# Tuning a nanobody against a Plesiomonas ProQ/FINO family protein

The target is a ProQ/FINO family protein from Plesiomonas, or possibly one domain of it: MSTKKNAEKRQLARQLLTTLWPELFDFNAPRPLKIGIMDDMLVSAKAQSIPLQLADIRLCLRTYTLRTLYQKSLINGGERFDLNGEPCGIVTPEQQEMAKQTLSNMHKKVKNKQHVNTEQA

The starting binder is a nanobody (VHH): EVQLQASGGGLVQAGGSLRLSCAASGSLSRIPIWAWYRQSPGKERELVAKSLLELTNYADSVKGRFTISNDAAKNTVDLQMNSLKPEDTAVYYCNAEYRRNRADRGPFESVWGQGTQVTVSS

Computed backbone of the complex, before any changes:
């Protein structure tokens, strides 16, 4: 995975998540993830003899979570979900506030990129 | 209903090569996890190679000699076996783990092909 362009890495991450754990990962309707889900994913992949390294799992989770829809799911709060799609924990008020800040930072990045592109036109 | 058809076995001398192929005859609703297993007389079936998309995993005993590949358009998985040794003699089985329906939230379903004999003479 380390030798691929970023867009190809994100597409592979999407395919891996929805193929391996379809009960949880839905890019069109994301729900808050269980705290510690990265360890569960590593155990699950090893049990299936799928050679996912920790770095691959981190890339998958960044691809899923650094998206507007996911951050909005955290802001809404409620339950967190495990790899089987079952409730497992909650989103705390502090975590909701962190998600608001994350979404705000993502919007700042978009505005800066649009501003640069407009200046070049 | 998915069925797997494996082919390509036979008799070959040590150091030779064989290519096994396995084709699914039914509809796979999602990208399958493909695998090749083998079983020698008196031994348990063991994993030889596993493939999901571009990810591959191999038994230590075959690394560098065997290559698993899949073709999503043809719904096939192949095993290219080079530098064959008498120890590679076994019945080889292809396996696919898949979901019957795109909305299926259950565990992967598993289907097996019939075995194909590979015999490597010294």

Residues are numbered sequentially along each chain, not by an antibody scheme. The site on the target combines helical residues, including Leu12, Gln15, Leu16, Thr19, Leu20 and Gln48, with loop residues around Pro22 and from Ser49 to Leu52. The nanobody meets it mainly through CDR2, with further contacts from CDR1 and CDR3.

All structures and binding outcomes here are in silico predictions from a model's assessment of the interface, not measurements. Each step makes replacements in the template, the best design so far, and is compared with it.

## Step 1: Ile33Gln + Gly106Asp

With Ile33Gln + Gly106Asp, the design ranks worse and is set aside. Binder Ile33 grazes target Leu20, Gln48 and Ile50, and the polar glutamine stays near only the two hydrophobic ones. Gly106 lies by target Glu23, which may repel an aspartate. The pose shifts, and binder Glu54 loses its packing against target Leu12.

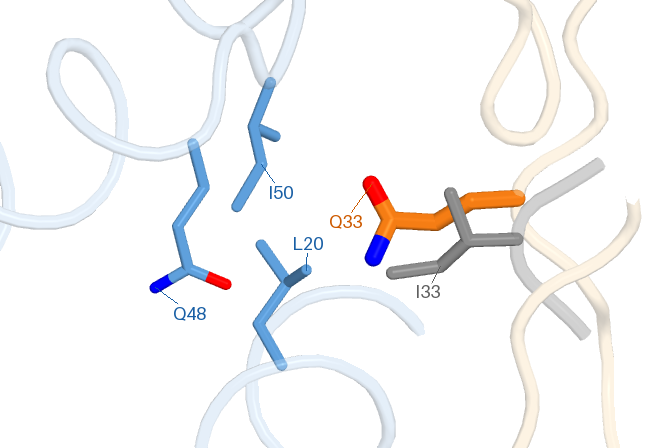
Ile33Gln near target Leu20, Gln48 and Ile50, with the old side chain gray, the new one orange and target residues blue. Throughout, dashed lines are the polar contacts of just the one model drawn; the text follows the consensus of the predictions, so the two can differ.

## Step 2: Lys50Thr + Arg99Met

Lys50Thr + Arg99Met is predicted to be very harmful, so the template stands. Binder Lys50 hydrogen-bonds to the backbone of target Gln48 and lies against Ser49 and Ile50. Binder Arg99 rests on target Pro22 and forms a salt bridge with Glu23. With both long, positive side chains gone, the variant cannot be placed reliably, and either loss could be responsible.

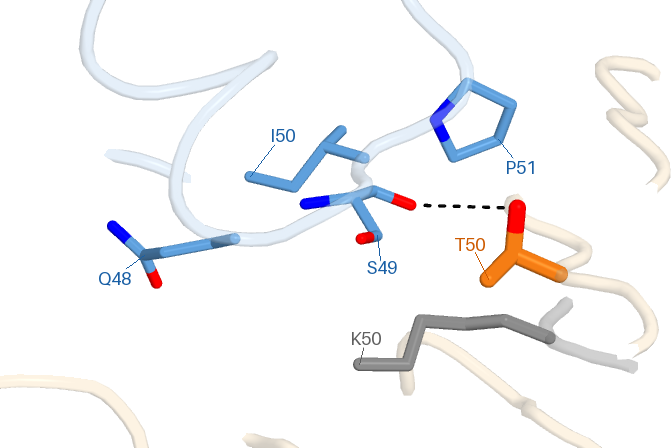
Lys50Thr with target Gln48, Ser49, Ile50 and Pro51.

## Step 3: Leu55Trp + Glu97Pro

After Leu55Trp + Glu97Pro, the modelled interface deteriorates, and neither replacement is kept. Binder Leu55 sits among target Leu16, Pro51 and Leu52, whereas the tryptophan meets target Leu59 in a shifted pose. Pro97 gains a contact with target Ile50 that the glutamate lacked. Binder Lys50 trades its hold on target residues 48 to 50 for a backbone hydrogen bond at Pro51, perhaps a poor exchange.

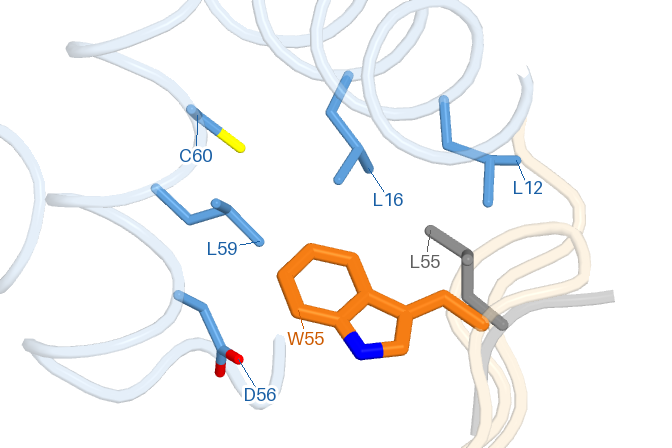
Leu55Trp, with the old binder laid onto the new pose, near target Leu12, Leu16, Asp56, Leu59 and Cys60.

## Step 4: Arg30Gly + Glu54Ile

Arg30Gly + Glu54Ile is predicted to be harmless but brings no gain, leaving the template unchanged. Binder Arg30 only brushes target Thr18, so glycine gives up little. Isoleucine at 54 keeps the packing against target Leu12 but loses the salt bridge to Lys4, which suggests that this charge pair is dispensable.

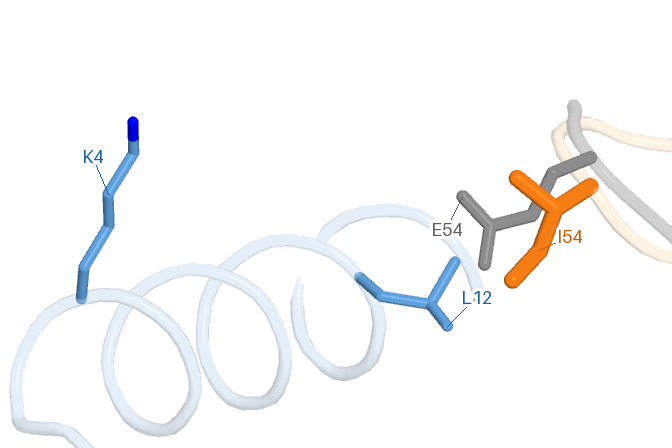
Glu54Ile beside target Lys4 and Leu12.

## Step 5: Ile31Met + Lys50Arg

The Ile31Met + Lys50Arg variant ranks far worse and is dropped. In the template, binder Ile31 leans on target Gln15 and Lys50 bonds to the target backbone at Gln48. The variant has no dependable pose to inspect. Arginine preserves the charge, so its broader tip may fit poorly, although the methionine could also be at fault.

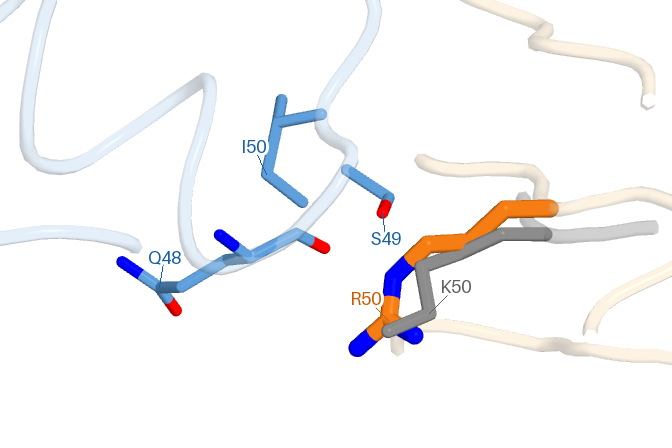
Lys50Arg with target Gln48, Ser49 and Ile50.

## Step 6: Asn57Glu + Gly106Val

Asn57Glu + Gly106Val is expected to hurt and is not carried forward. Binder Asn57 hydrogen-bonds to the backbone of target Ser49 and rests against Pro51. Glutamate, which lacks the amide's donor group, loses the bond and only skims Pro51. Binder Lys50 also loses its bond to target Gln48. Val106 makes no stable contact, so position 57 is the likelier cause.

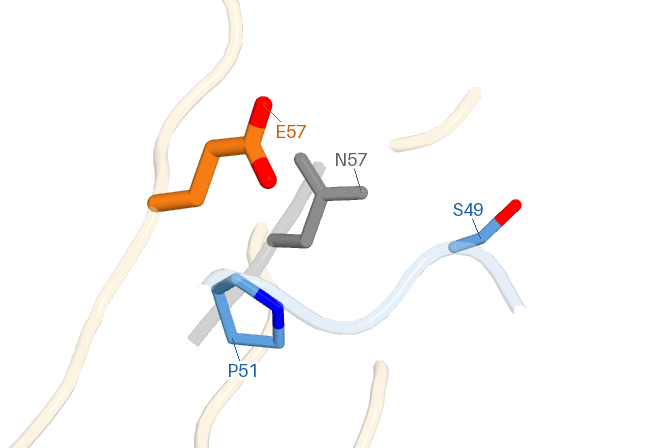
Asn57Glu beside target Ser49 and Pro51.

## Step 7: Arg30Ser + Leu55Tyr

With Arg30Ser + Leu55Tyr, the modelled interface improves, and this design becomes the template. Tyr55 retains the leucine's contacts with target Leu16, Pro51 and Leu52, reaches Leu12 and Asp56, and hydrogen-bonds to that aspartate. A ring tipped with a hydroxyl suits a hydrophobic patch with an acidic rim. Ser30 makes no lasting contact, so the tyrosine probably supplies the gain, though it is not tested alone.

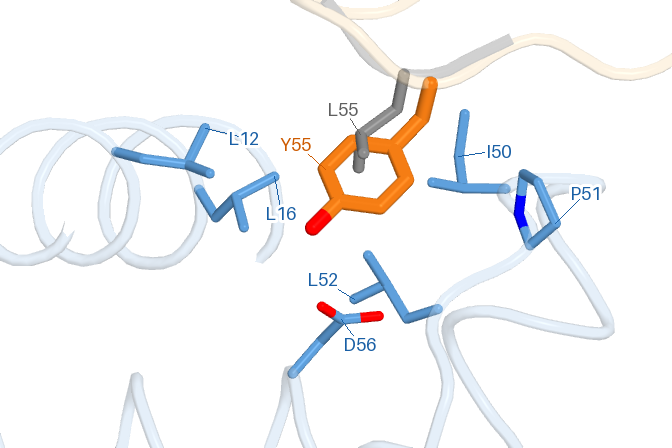
Leu55Tyr among target Leu12, Leu16, Ile50, Pro51, Leu52 and Asp56.

## Step 8: Tyr98Phe + Arg105Lys

Tyr98Phe + Arg105Lys ranks about the same, and the template is retained. Neither aromatic residue at binder position 98 engages the target steadily. Binder Arg105 sits near the like charge of target Arg31, and the lysine avoids that encounter without finding a partner in this model.

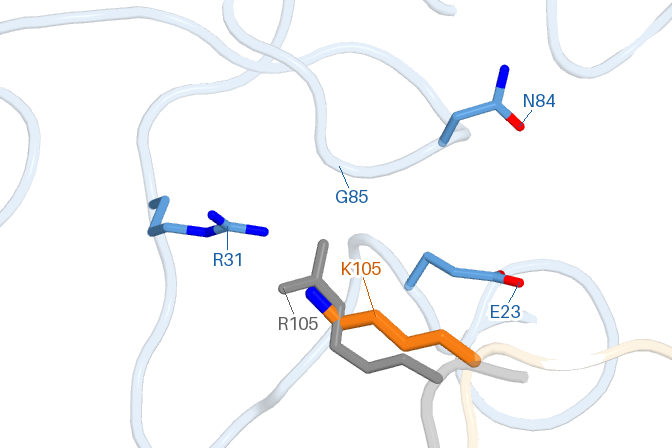
Arg105Lys with target Glu23, Arg31, Asn84 and Gly85.

## Step 9: Asn57Arg + Asp104Glu

Asn57Arg + Asp104Glu is predicted to be harmful and is discarded. Arginine still lies against target Ser49 and Pro51 but lacks the asparagine's backbone hydrogen bond, which packing alone may not replace. Glu104 gives up a faint contact with target Pro22, and binder Leu52 loses its packing against target Thr19.

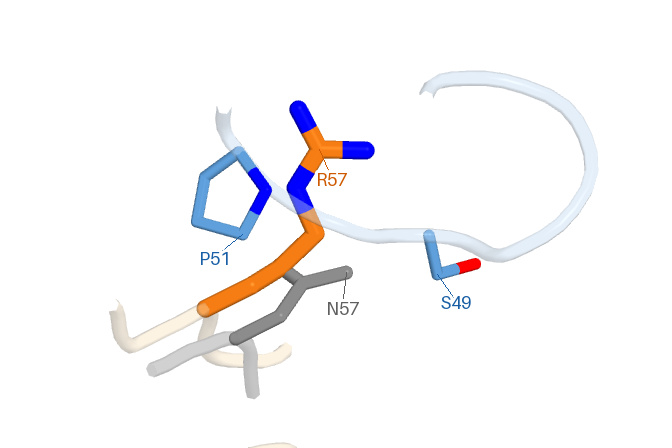
Asn57Arg beside target Ser49 and Pro51.

## Step 10: Thr56Arg + Gly106Val

Thr56Arg + Gly106Val is expected to help, and both replacements enter the template. Binder residue 56 only grazes target Pro51 before and after, while Val106 gains a marginal contact with target Pro22. These contacts do not explain the improvement. The same valine was in the losing pair of step 6, so a rejected pair need not rule out both its members.

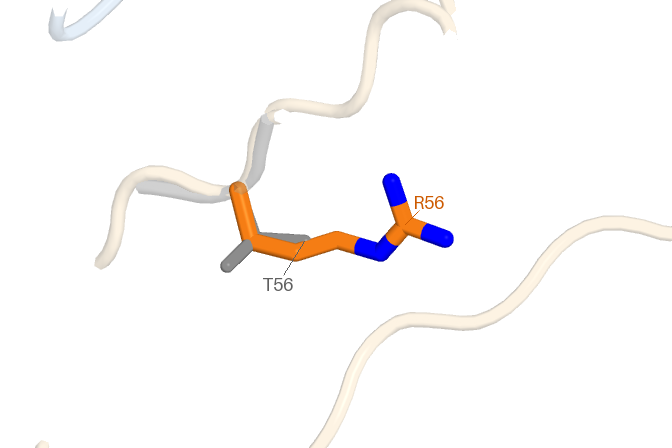
Thr56Arg, with no target residue close enough to be drawn.

## Step 11: Leu28Ile + Leu52Ile

With Leu28Ile + Leu52Ile, the design ranks far worse, and the template stays. Binder Leu28 has no steady contact, but binder Leu52 nestles against target Thr19, Leu20 and Ile50. Isoleucine branches closer to the backbone and may fit this spot badly. The variant yields no trustworthy pose in which to check that idea.

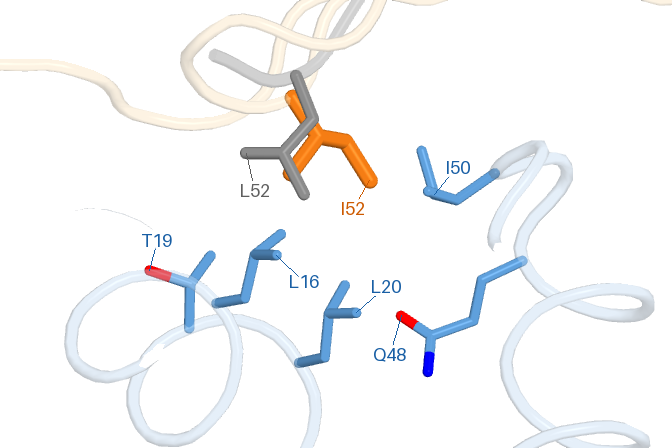
Leu52Ile with target Leu16, Thr19, Leu20, Gln48 and Ile50.

## Step 12: Asn57Arg + Asp104Pro

Under Asn57Arg + Asp104Pro, the modelled interface deteriorates sharply, and the pair is rejected. Arg57 again lacks the hydrogen bond to target Ser49, and now loses Pro51 too. Proline removes the contact between binder Asp104 and target Asp26. Any relief from separating those like charges seems outweighed by the lost bond, or by proline's constraint on the loop.

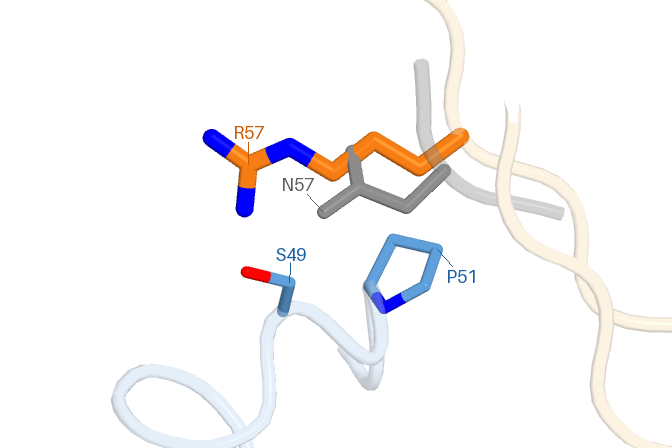
Asn57Arg near target Ser49 and Pro51.

## Step 13: Arg99Met + Arg105Asn

Arg99Met + Arg105Asn is expected to hurt badly and is not adopted. In the current template, binder Arg99 hydrogen-bonds to the backbone of target Thr18 and rests on Pro22, while Arg105 merely lies near target Arg31. Methionine cannot supply that bond. As in step 2, a design carrying it has no reliable placement, which points to Arg99 without isolating it.

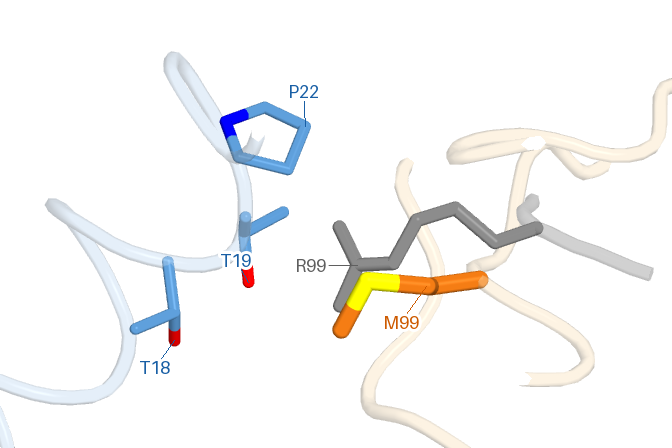
Arg99Met with target Thr18, Thr19 and Pro22.

## Step 14: Leu52Asn + Arg99Lys

The Leu52Asn + Arg99Lys design ranks far worse, so the template holds. Asparagine puts a polar amide where binder Leu52 meets target Thr19, Leu20 and Ile50. Lysine keeps the charge at 99 but has less reach and fewer hydrogen-bond donors to offer the target backbone. Either could explain why the model finds no convincing pose.

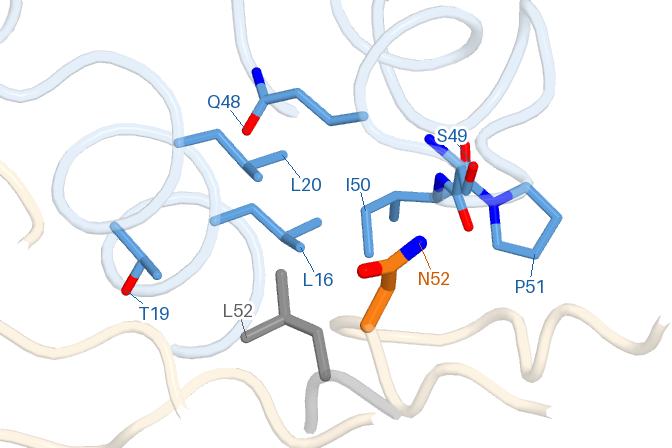
Leu52Asn, with the variant laid onto the earlier design's pose, near target Leu16, Thr19, Leu20 and Ile50.

## Step 15: Tyr55Trp + Arg56Gly

Tyr55Trp + Arg56Gly is predicted to be strongly harmful, and neither replacement is kept. Tryptophan preserves the tyrosine's contacts with target Leu16, Pro51, Leu52 and Asp56, including the hydrogen bond. Glycine, like Arg56, just brushes target Pro51. The contacts leave the drop unexplained, though a bulkier ring or a more flexible CDR2 might contribute.

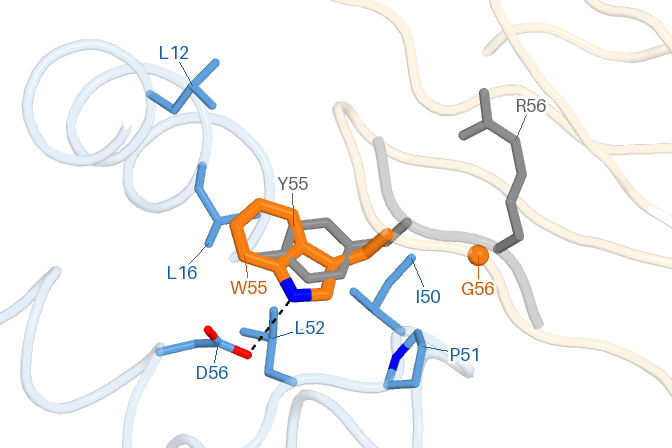
Tyr55Trp + Arg56Gly with target Leu12, Leu16, Ile50, Pro51, Leu52 and Asp56.

## Step 16: Arg105Lys + Phe108Leu

The Arg105Lys + Phe108Leu variant ranks better and becomes the template. Lys105 leaves the like charge of target Arg31 and forms a salt bridge with Asp26, while binder Pro107 settles against target Glu23. Leu108 gives up most of the phenylalanine's packing against target Thr19 and Pro22. The same lysine found no partner in step 8, so its salt bridge may depend on neighbours such as Val106 or Leu108.

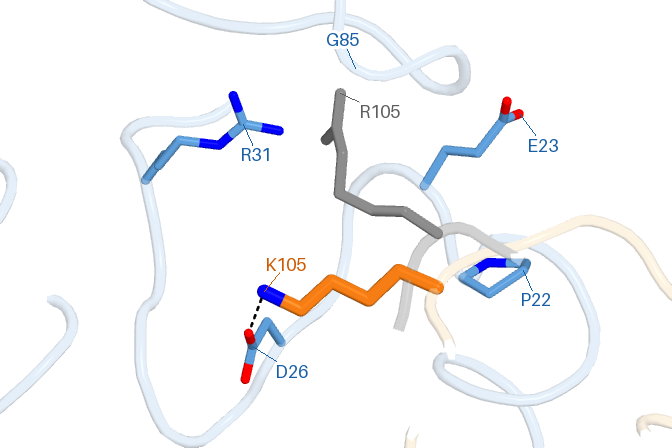
Arg105Lys with target Pro22, Glu23, Asp26, Arg31 and Gly85.

## Step 17: Leu52Ile + Arg56Thr

With Leu52Ile + Arg56Thr, the modelled interface deteriorates greatly, and the template is unchanged. Binder Ile52 keeps target Leu20 and gains Leu16 and Thr19, but loses Ile50. Binder Lys50 also loses target Ile50, and the salt bridge from Lys105 to target Asp26 disappears. Thr56 skims target Pro51 as arginine did. The result echoes step 11, although undoing Arg56 may share the blame.

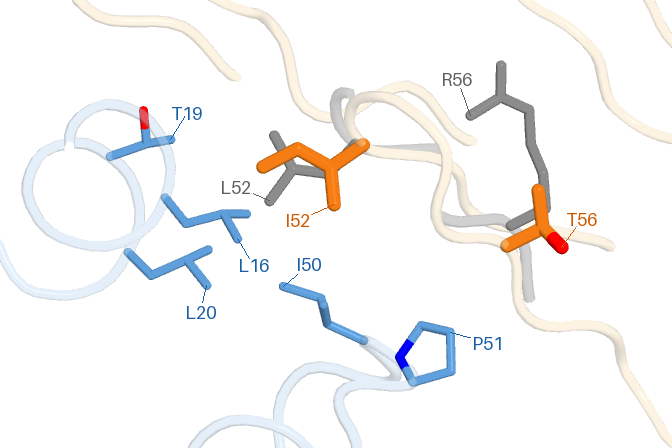
Leu52Ile + Arg56Thr with target Leu16, Thr19, Leu20, Ile50 and Pro51.

## The resulting design

The best design comes from step 16 and carries Arg30Ser + Leu55Tyr + Thr56Arg + Arg105Lys + Gly106Val + Phe108Leu. It ranks far better than the start, and its interface is predicted with confidence.

Its sequence is: EVQLQASGGGLVQAGGSLRLSCAASGSLSSIPIWAWYRQSPGKERELVAKSLLEYRNYADSVKGRFTISNDAAKNTVDLQMNSLKPEDTAVYYCNAEYRRNRADKVPLESVWGQGTQVTVSS

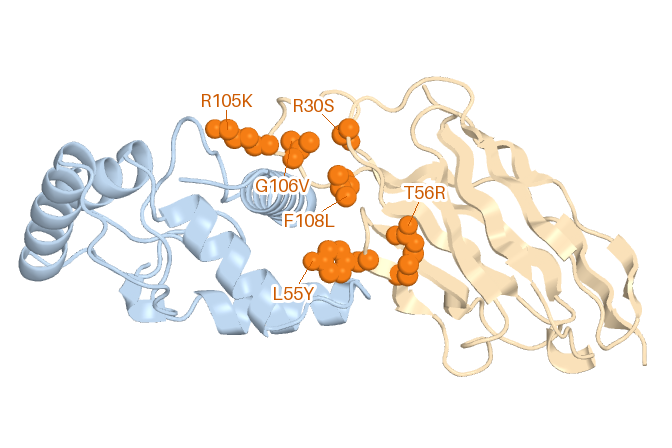
The whole final complex, with the target pale blue, the binder pale orange and side chains that differ from the start as orange spheres.

## What this target wants from a binder

The predictions favor a hydrophobic CDR2 centre flanked by hydrogen bonds to the target backbone. Binder Leu52 covers target Leu20 and Ile50, and binder Leu53, never varied, covers target Leu12, Gln15 and Leu16, with Ile31 of CDR1 also meeting Gln15. Tyrosine at 55 combines hydrophobic packing with a bond to target Asp56. On either side, binder Lys50 and Asn57 bond to the backbone of target Gln48 and Ser49.

In CDR3, the predictions favor arginine at 99, bonding to the backbone of target Thr18 and Thr19, and a loop that presents Lys105 to target Asp26 and Pro107 to target Glu23. They also lean toward keeping binder Arg56, for reasons the contacts do not reveal. Binder positions 30, 54 and 98 appear more tolerant.

Because every replacement comes in a pair, individual effects remain inferences. Within that limit, the predictions argue against tryptophan at 55, isoleucine or asparagine at 52, and replacing Lys50, Asn57 or Arg99, even where the substitute keeps the same charge.